# A nanobody against a putative quinol monooxygenase from Mammaliicoccus sciuri

Target sequence: MVEKDYVYCTAIIKSTNKVDYDQLIDIFKELEKNTSEEEGCISFQVIPMLKEKGTIALWEVWKDKEAFYKHHSFSHTIRIAEQKLTEVIVFESSVKLEI

Starting nanobody, numbered sequentially along the chain: DVQLVESGGGLVQAGGSLRVSCAASGRTSSNYQLGWFRQAPGKEREFVAAIRWGSGSPYYADSVKGRFTISRDSAKNTVYLQMNSLKPEDTAVYYCAAIVFLVGRNGGLALPDYYWGQGTQVTVSS

In silico complex, binder last:
Amino acid sequence: MVEKDYVYCTAIIKSTNKVDYDQLIDIFKELEKNTSEEEGCISFQVIPMLKEKGTIALWEVWKDKEAFYKHHSFSHTIRIAEQKLTEVIVFESSVKLEI
Amino acid sequence: DVQLVESGGGLVQAGGSLRVSCAASGRTSSNYQLGWFRQAPGKEREFVAAIRWGSGSPYYADSVKGRFTISRDSAKNTVYLQMNSLKPEDTAVYYCAAIVFLVGRNGGLALPDYYWGQGTQVTVSS
Repeated sequence: MVEKDYVYCTAIIKSTNKVDYDQLIDIFKELEKNTSEEEGCISFQVIPMLKEKGTIALWEVWKDKEAFYKHHSFSHTIRIAEQKLTEVIVFESSVKLEI
Repeated sequence: DVQLVESGGGLVQAGGSLRVSCAASGRTSSNYQLGWFRQAPGKEREFVAAIRWGSGSPYYADSVKGRFTISRDSAKNTVYLQMNSLKPEDTAVYYCAAIVFLVGRNGGLALPDYYWGQGTQVTVSS
């Protein structure tokens, strides 16, 4: 009932072509599963976009800003982030974040 | 890019206290976090605590809440981890980390860059 306190994030990310697109989707679907189990994660959805463009949409809802920041400190997130498999094309959030 | 130097590790008895520090140098901005991770032998590196540089707001792993305090000295670009009520299971190499959310020409990275220090050993004897 406190939806105005939630942090909504939307991103479009693009493959860096270090892995093929289908493999990229598999990796990010595992991220989706692990992220959805985080205490502060209300929703984390990985949406494959057009394969020929190499893009993925992310739709994220966090309990608060702390949940958003803490997400980037979990091992399941760090392992994927350090592989540099994607770059952000668009990022928008419903509140100001220190990014 | 970012260089991190830890200090203050050592041997301490269970129930004791220890403070480790991490000095950051190189590229500095208000768009990063400094924090601590730890790795015990045979285990995966795990998050301990971090502080957002701009606001100074800290956050902690559940296993250390109430026992550990992260703080910063902005003038020295240094973060401290005060560890109280230490337990043998806190024994690990403690790594300083910088978590940098990049804003690039095309929107930056969706996931941040991570920079790691060399680590400092903390050993808690029973």

All structures and binding effects here came from computation, not from measurement.

## CDR2, CDR3 and the target's helices

The first step put histidine in place of the nanobody's Ser55 and tryptophan in place of Tyr59, both in CDR2, and isoleucine in place of Tyr114 in CDR3. For this variant, we'd expect weaker binding than the running best's, then the starting design. His55 lost serine's hydrogen bonds to target Glu98. Trp59 still touched target Lys70 and Ser73, but no longer Glu66 or Tyr69. Ile114 stayed against target Ile78 and Glu82 but, shorter and without a hydroxyl, gave up Ala81 and the hydrogen bond to His72's backbone. New hydrogen bonds elsewhere apparently did not compensate.

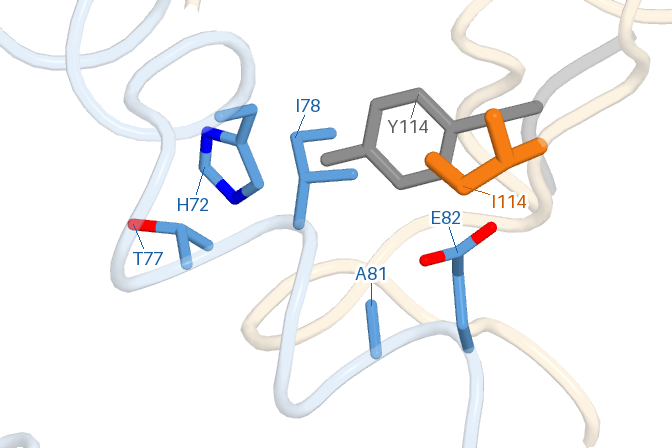
Isoleucine in place of Tyr114 near target His72, Ile78 and Glu82, with the old side chain gray, the new one orange and target residues blue. Dashes in these pictures mark polar contacts in a single prediction; the text follows the consensus of the predictions, so the two can differ.

Next came aspartate in place of Ser55 and phenylalanine in place of both Tyr59 and Tyr114. I'd call this set a heavy loser for predicted binding. No reliable complex emerged. Phenylalanine lacks the hydroxyl for the tyrosines' hydrogen bonds to target Ser73 and His72, and aspartate might repel target Glu98, but these effects could not be separated.

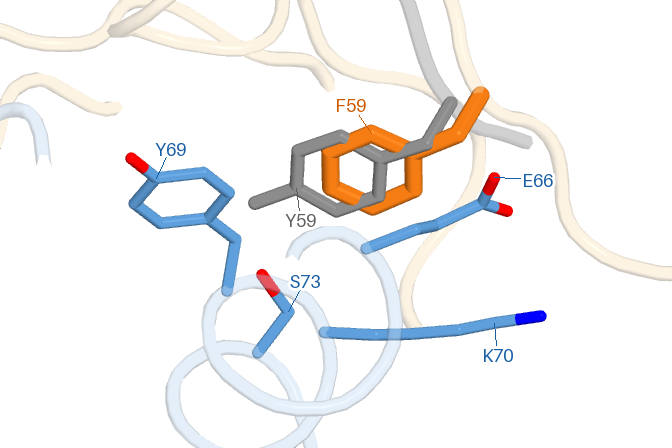
Phenylalanine in place of Tyr59, overlaid on the earlier pose near target Glu66, Tyr69, Lys70 and Ser73.

Within CDR3, tyrosine went in place of Leu111, leucine in place of Pro112 and glycine in place of Tyr114. According to the structural model, this greatly decreased binding, and the nanobody's position became uncertain. Leu111 had rested on target Ala81, and Pro112 on His72. Losing both proline's rigidity and the Tyr114 ring may have loosened the loop.

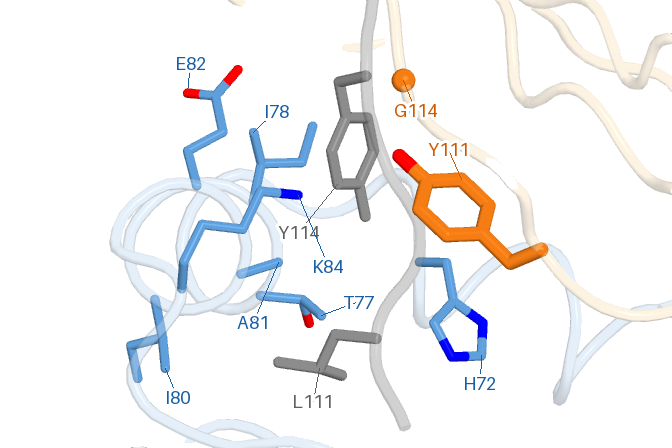
Tyrosine in place of Leu111 and glycine in place of Tyr114, overlaid on the earlier pose near target His72, Ile78 and Ala81.

The following step put valine in place of Tyr59, phenylalanine in place of CDR3's Gly108 and leucine in place of Tyr114. For this variant, we'd expect far weaker binding than the running best's. It had no trustworthy placement. Gly108 had only grazed target Val88, whereas both tyrosines had packed broadly against the helical surface, with a reach and hydrogen bonding that valine and leucine lack.

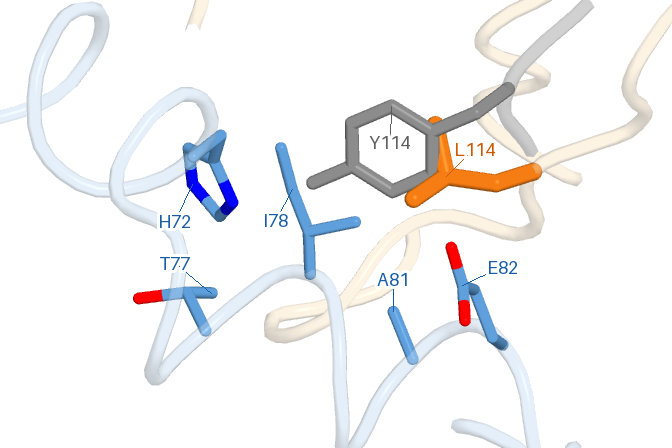
Leucine in place of Tyr114 near target His72, Ile78, Ala81 and Glu82.

## Around target Tyr69 and Glu98

Tyrosine in place of Gln33, in CDR1, was tried alone. I'd call it a loser for predicted binding. Both side chains packed against target Tyr69, so the ring found no new partner. The nanobody's Arg52 gained a hydrogen bond to target Glu98's backbone, while Ser55's backbone lost its bond to that residue. This exchange did not clearly explain the decline.

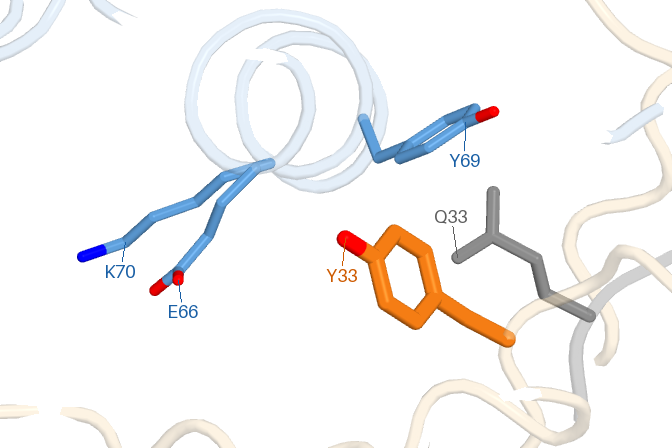
Tyrosine in place of Gln33 near target Glu66, Tyr69 and Lys70.

Another step combined isoleucine in place of CDR2's Arg52, serine in place of Tyr59 and tryptophan in place of Gly108. According to the structural model, these sharply decreased binding. Ile52 kept arginine's contact with target Tyr69 but lost Glu98, and little Ser59 only brushed target Glu66. Trp108 reached target Phe91 and Ile99, but that added packing may not have offset the losses in CDR2.

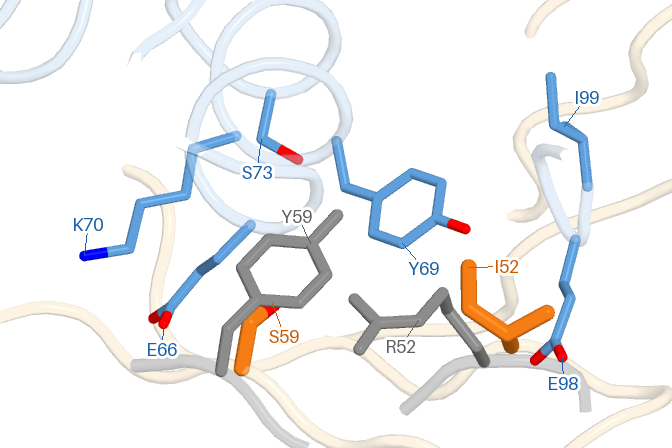
Isoleucine in place of Arg52 and serine in place of Tyr59 near target Glu66, Tyr69, Ser73 and Glu98.

With arginine alone in place of Tyr59, we'd expect weaker binding than the running best's. Arginine preserved the hydrogen bond to target Ser73 and the contact with Tyr69, but no longer packed on Glu66 or Lys70. The nanobody's Arg52 gained a salt bridge to target Glu66, yet the design still fell behind, suggesting that tyrosine's broad packing mattered alongside its hydrogen bond.

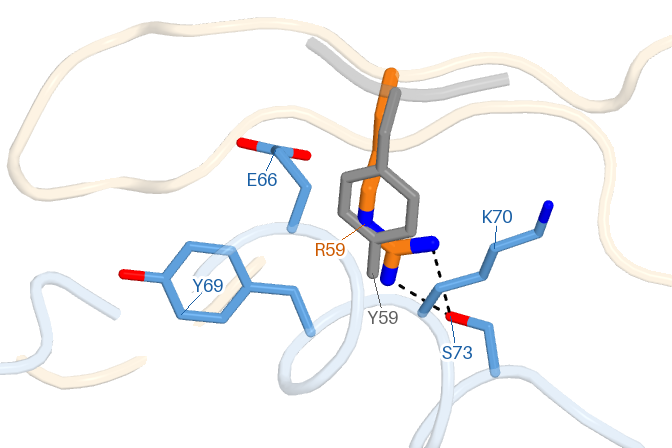
Arginine in place of Tyr59 near target Glu66, Tyr69, Lys70 and Ser73.

## CDR3 and the surface around target His72

Arginine in place of Tyr114 was also a single mutation. I'd call it a major loser for predicted binding. The model could not settle on a complex. Tyrosine had lain against target His72, Ile78, Ala81 and Glu82, and a flexible, charged chain probably fitted this partly hydrophobic site poorly, even with a glutamate nearby.

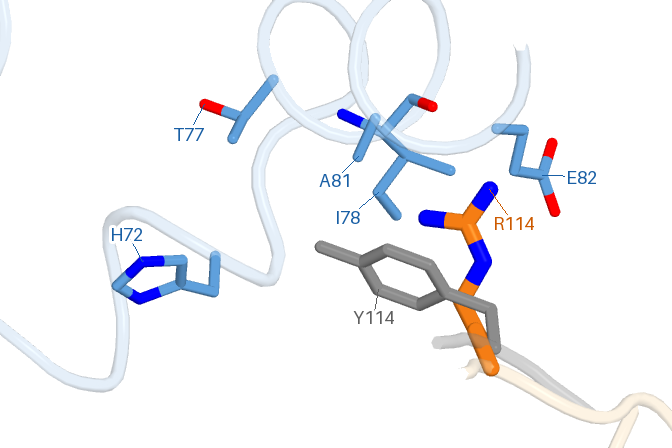
Arginine in place of Tyr114, overlaid on the earlier pose near target His72, Ile78, Ala81 and Glu82.

Proline then went in place of Phe101 in CDR3. According to the structural model, this decreased binding severely, leaving no dependable pose. Phenylalanine had bridged target His72 and Ile99. Proline offers much less surface and restricts the backbone, either of which could have been responsible.

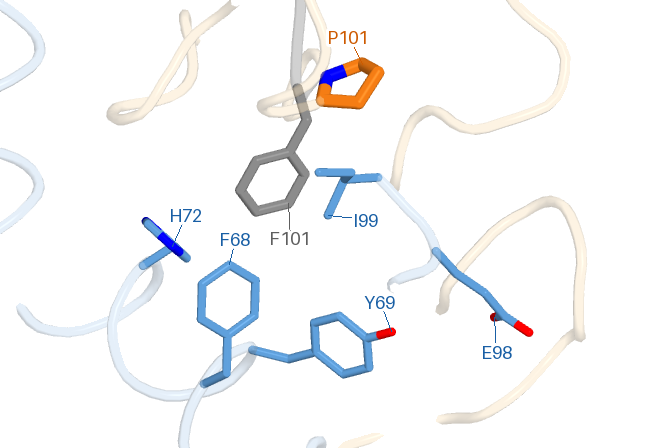
Proline in place of Phe101 near target Phe68, His72 and Ile99.

For serine in place of Asn106, also in CDR3, we'd expect binding on par with the running best's. Asparagine had only skimmed target Val88, and serine made no lasting contact, so the position seemed to contribute little. The mutation was not kept.

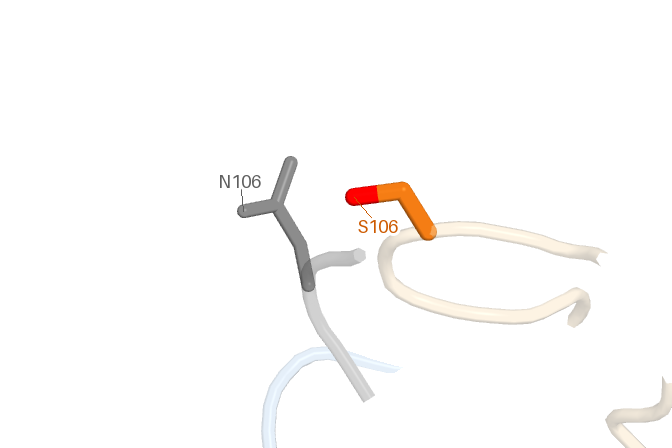
Serine in place of Asn106, with the old nanobody overlaid on the new pose and no target residue close enough to draw.

Next were arginine in place of Ser55, methionine in place of Phe101 and histidine in place of Tyr114. I'd call the combination a big loser for predicted binding. No convincing arrangement was found. Arginine could in principle pair with target Glu98, but the other mutations removed one aromatic ring beside target His72 and shrank another, a plausible cause.

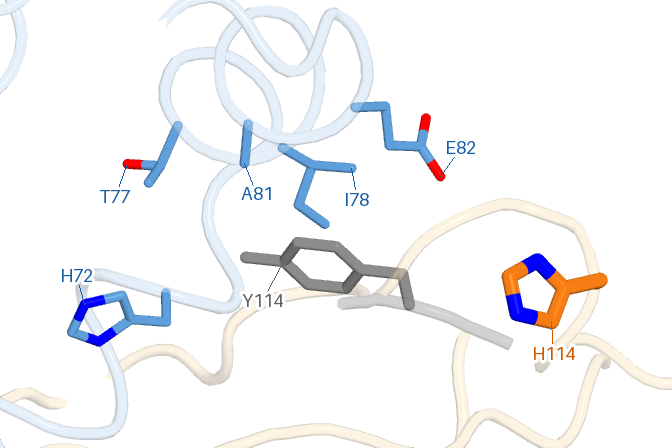
Histidine in place of Tyr114, overlaid on the earlier pose near target His72, Ile78, Ala81 and Glu82.

Leucine went in place of Arg52, together with isoleucine in place of Leu111 and glutamate in place of Asp113 in CDR3. According to the structural model, binding decreased greatly, and the pose was unreliable. Arg52 had touched target Tyr69 and Glu98, Leu111 had met Ala81, and Asp113 had formed a salt bridge with Lys84. The CDR3 mutations preserved chemistry while altering shape, but no individual cause could be identified.

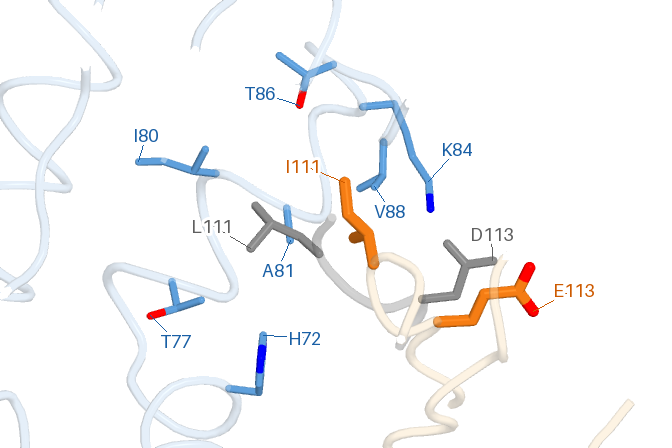
Isoleucine in place of Leu111 and glutamate in place of Asp113 near target Ala81, Lys84 and Val88.

## The target's strand and neighbouring surface

A CDR3 step put asparagine in place of Gly104 and glutamine in place of both Gly108 and Ala110. For this variant, we'd expect stronger binding than the running best's. The small original residues had made glancing contacts at most. Gln108 now packed on target Ile89 and Val90 and hydrogen-bonded to Phe91's backbone. Gln110 packed on target Val88 and bonded to its backbone, while Asn104 lightly touched Glu87 and Val88.

Amide side chains can satisfy a strand's exposed backbone groups, which probably helped, although no mutation was tested alone. The nanobody's Ser55 lost its backbone hydrogen bond to target Glu98, so that bond appeared dispensable. This variant became the running best.

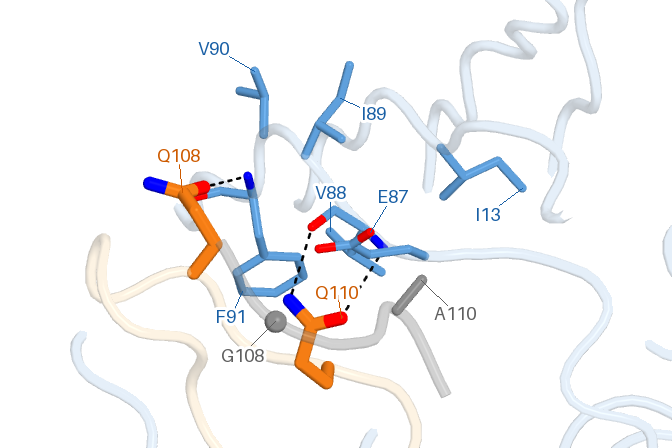
Glutamine in place of Ala110 and Gly108 near target Val88, Ile89, Val90 and Phe91.

On that design, serine went in place of CDR1's Asn31, leucine in place of Phe101 and lysine in place of Pro112. I'd call this set a heavy loser for predicted binding. Its placement could not be trusted. Asn31 had hydrogen-bonded to target Ile99's backbone, Phe101 had packed on Tyr69, His72 and Ile99, and Pro112 had touched His72. Shortening the first two and putting a charge at the third may have undermined this shared patch.

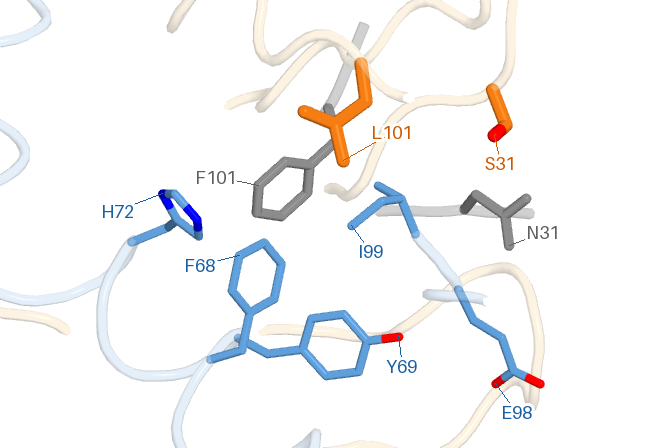
Leucine in place of Phe101 and serine in place of Asn31 near target Tyr69, His72 and Ile99.

Tryptophan in place of Phe101 was tried alone. According to the structural model, it increased binding. The larger ring retained target His72 and Ile99 and packed against Phe68 instead of Tyr69. Together with the poor showing of variants carrying proline, methionine or leucine here, this suggested a site suited to a broad aromatic face. Trp101 joined the running best.

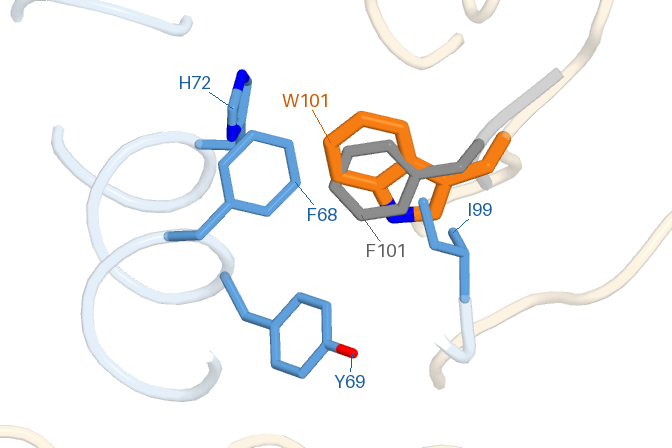
Tryptophan in place of Phe101 near target Phe68, Tyr69, His72 and Ile99.

Tyrosine in place of Gln33 returned, with asparagine in place of Arg52 and proline in place of Leu111. For this variant, we'd expect stronger binding than the running best's. Gln33 had by then only grazed target Tyr69, whereas Tyr33 packed against it and hydrogen-bonded to target Glu98's backbone. Asn52 gave up arginine's packing on Tyr69 and its salt bridge to Glu98. Pro111 only skimmed target Ala81 and Val88, while the nanobody's Asn104 gained a hydrogen bond to target Glu87.

The smaller residue at position 52 may have made room for Tyr33, which had fared worse beside arginine, but other positions had changed too. All three mutations were kept.

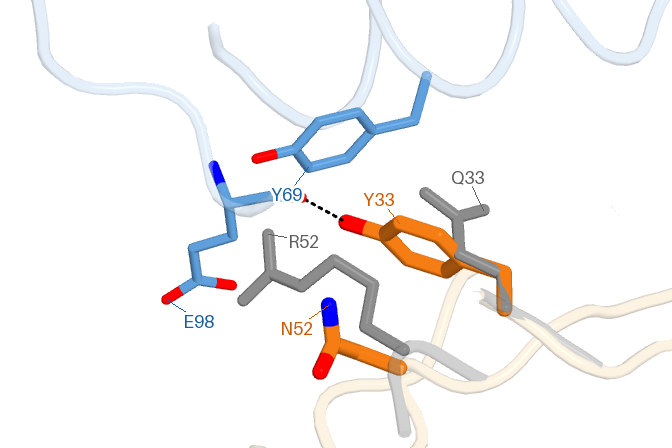
Asparagine in place of Arg52 and tyrosine in place of Gln33 near target Tyr69 and Glu98.

## The whole interface

That variant was the overall best, with a confidently modelled interface and far stronger predicted binding than the start. It carried Tyr33, Asn52, Trp101, Asn104, Gln108, Gln110 and Pro111.

Final sequence: DVQLVESGGGLVQAGGSLRVSCAASGRTSSNYYLGWFRQAPGKEREFVAAINWGSGSPYYADSVKGRFTISRDSAKNTVYLQMNSLKPEDTAVYYCAAIVWLVNRNGQLQPPDYYWGQGTQVTVSS

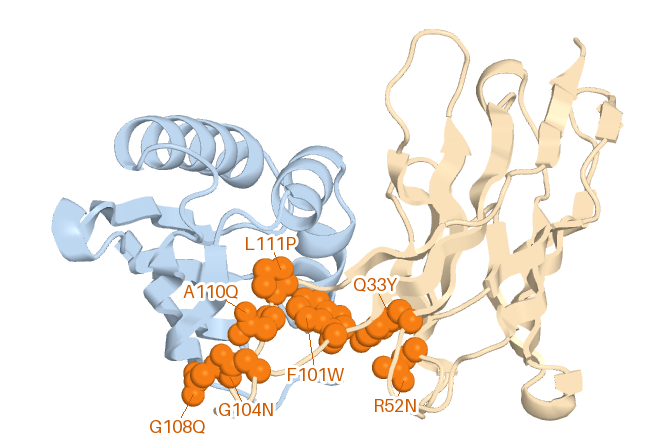
The final complex, with the target pale blue, the nanobody pale orange and side chains that differ from the start as orange spheres.

The predictions favored aromatic side chains against the target's helices: Tyr59 over Glu66, Tyr69, Lys70 and Ser73; Trp101 against Phe68, His72 and Ile99; and Tyr114 beside His72 and Ile78. Along the target strand from Glu87 to Phe91, they favored amides at nanobody positions 104, 108 and 110 as a group. Tyr33 was favored only in the later design, alongside Asn52 and Pro111.

The models also retained nanobody Asn31 against target Ile99, Pro112 against His72, and salt bridges from Glu44, Asp62, Lys65 and Asp113 to target Arg79, Lys70, Glu66 and Lys84, respectively. Framework residues Phe37, Phe47 and Trp116 covered target Ser73 and Ile78. None of these was tested individually.

The predictions argued against replacing either Tyr59 or Tyr114, even with an arginine able to reach a nearby glutamate, and against putting a smaller, non-aromatic side chain at nanobody position 101.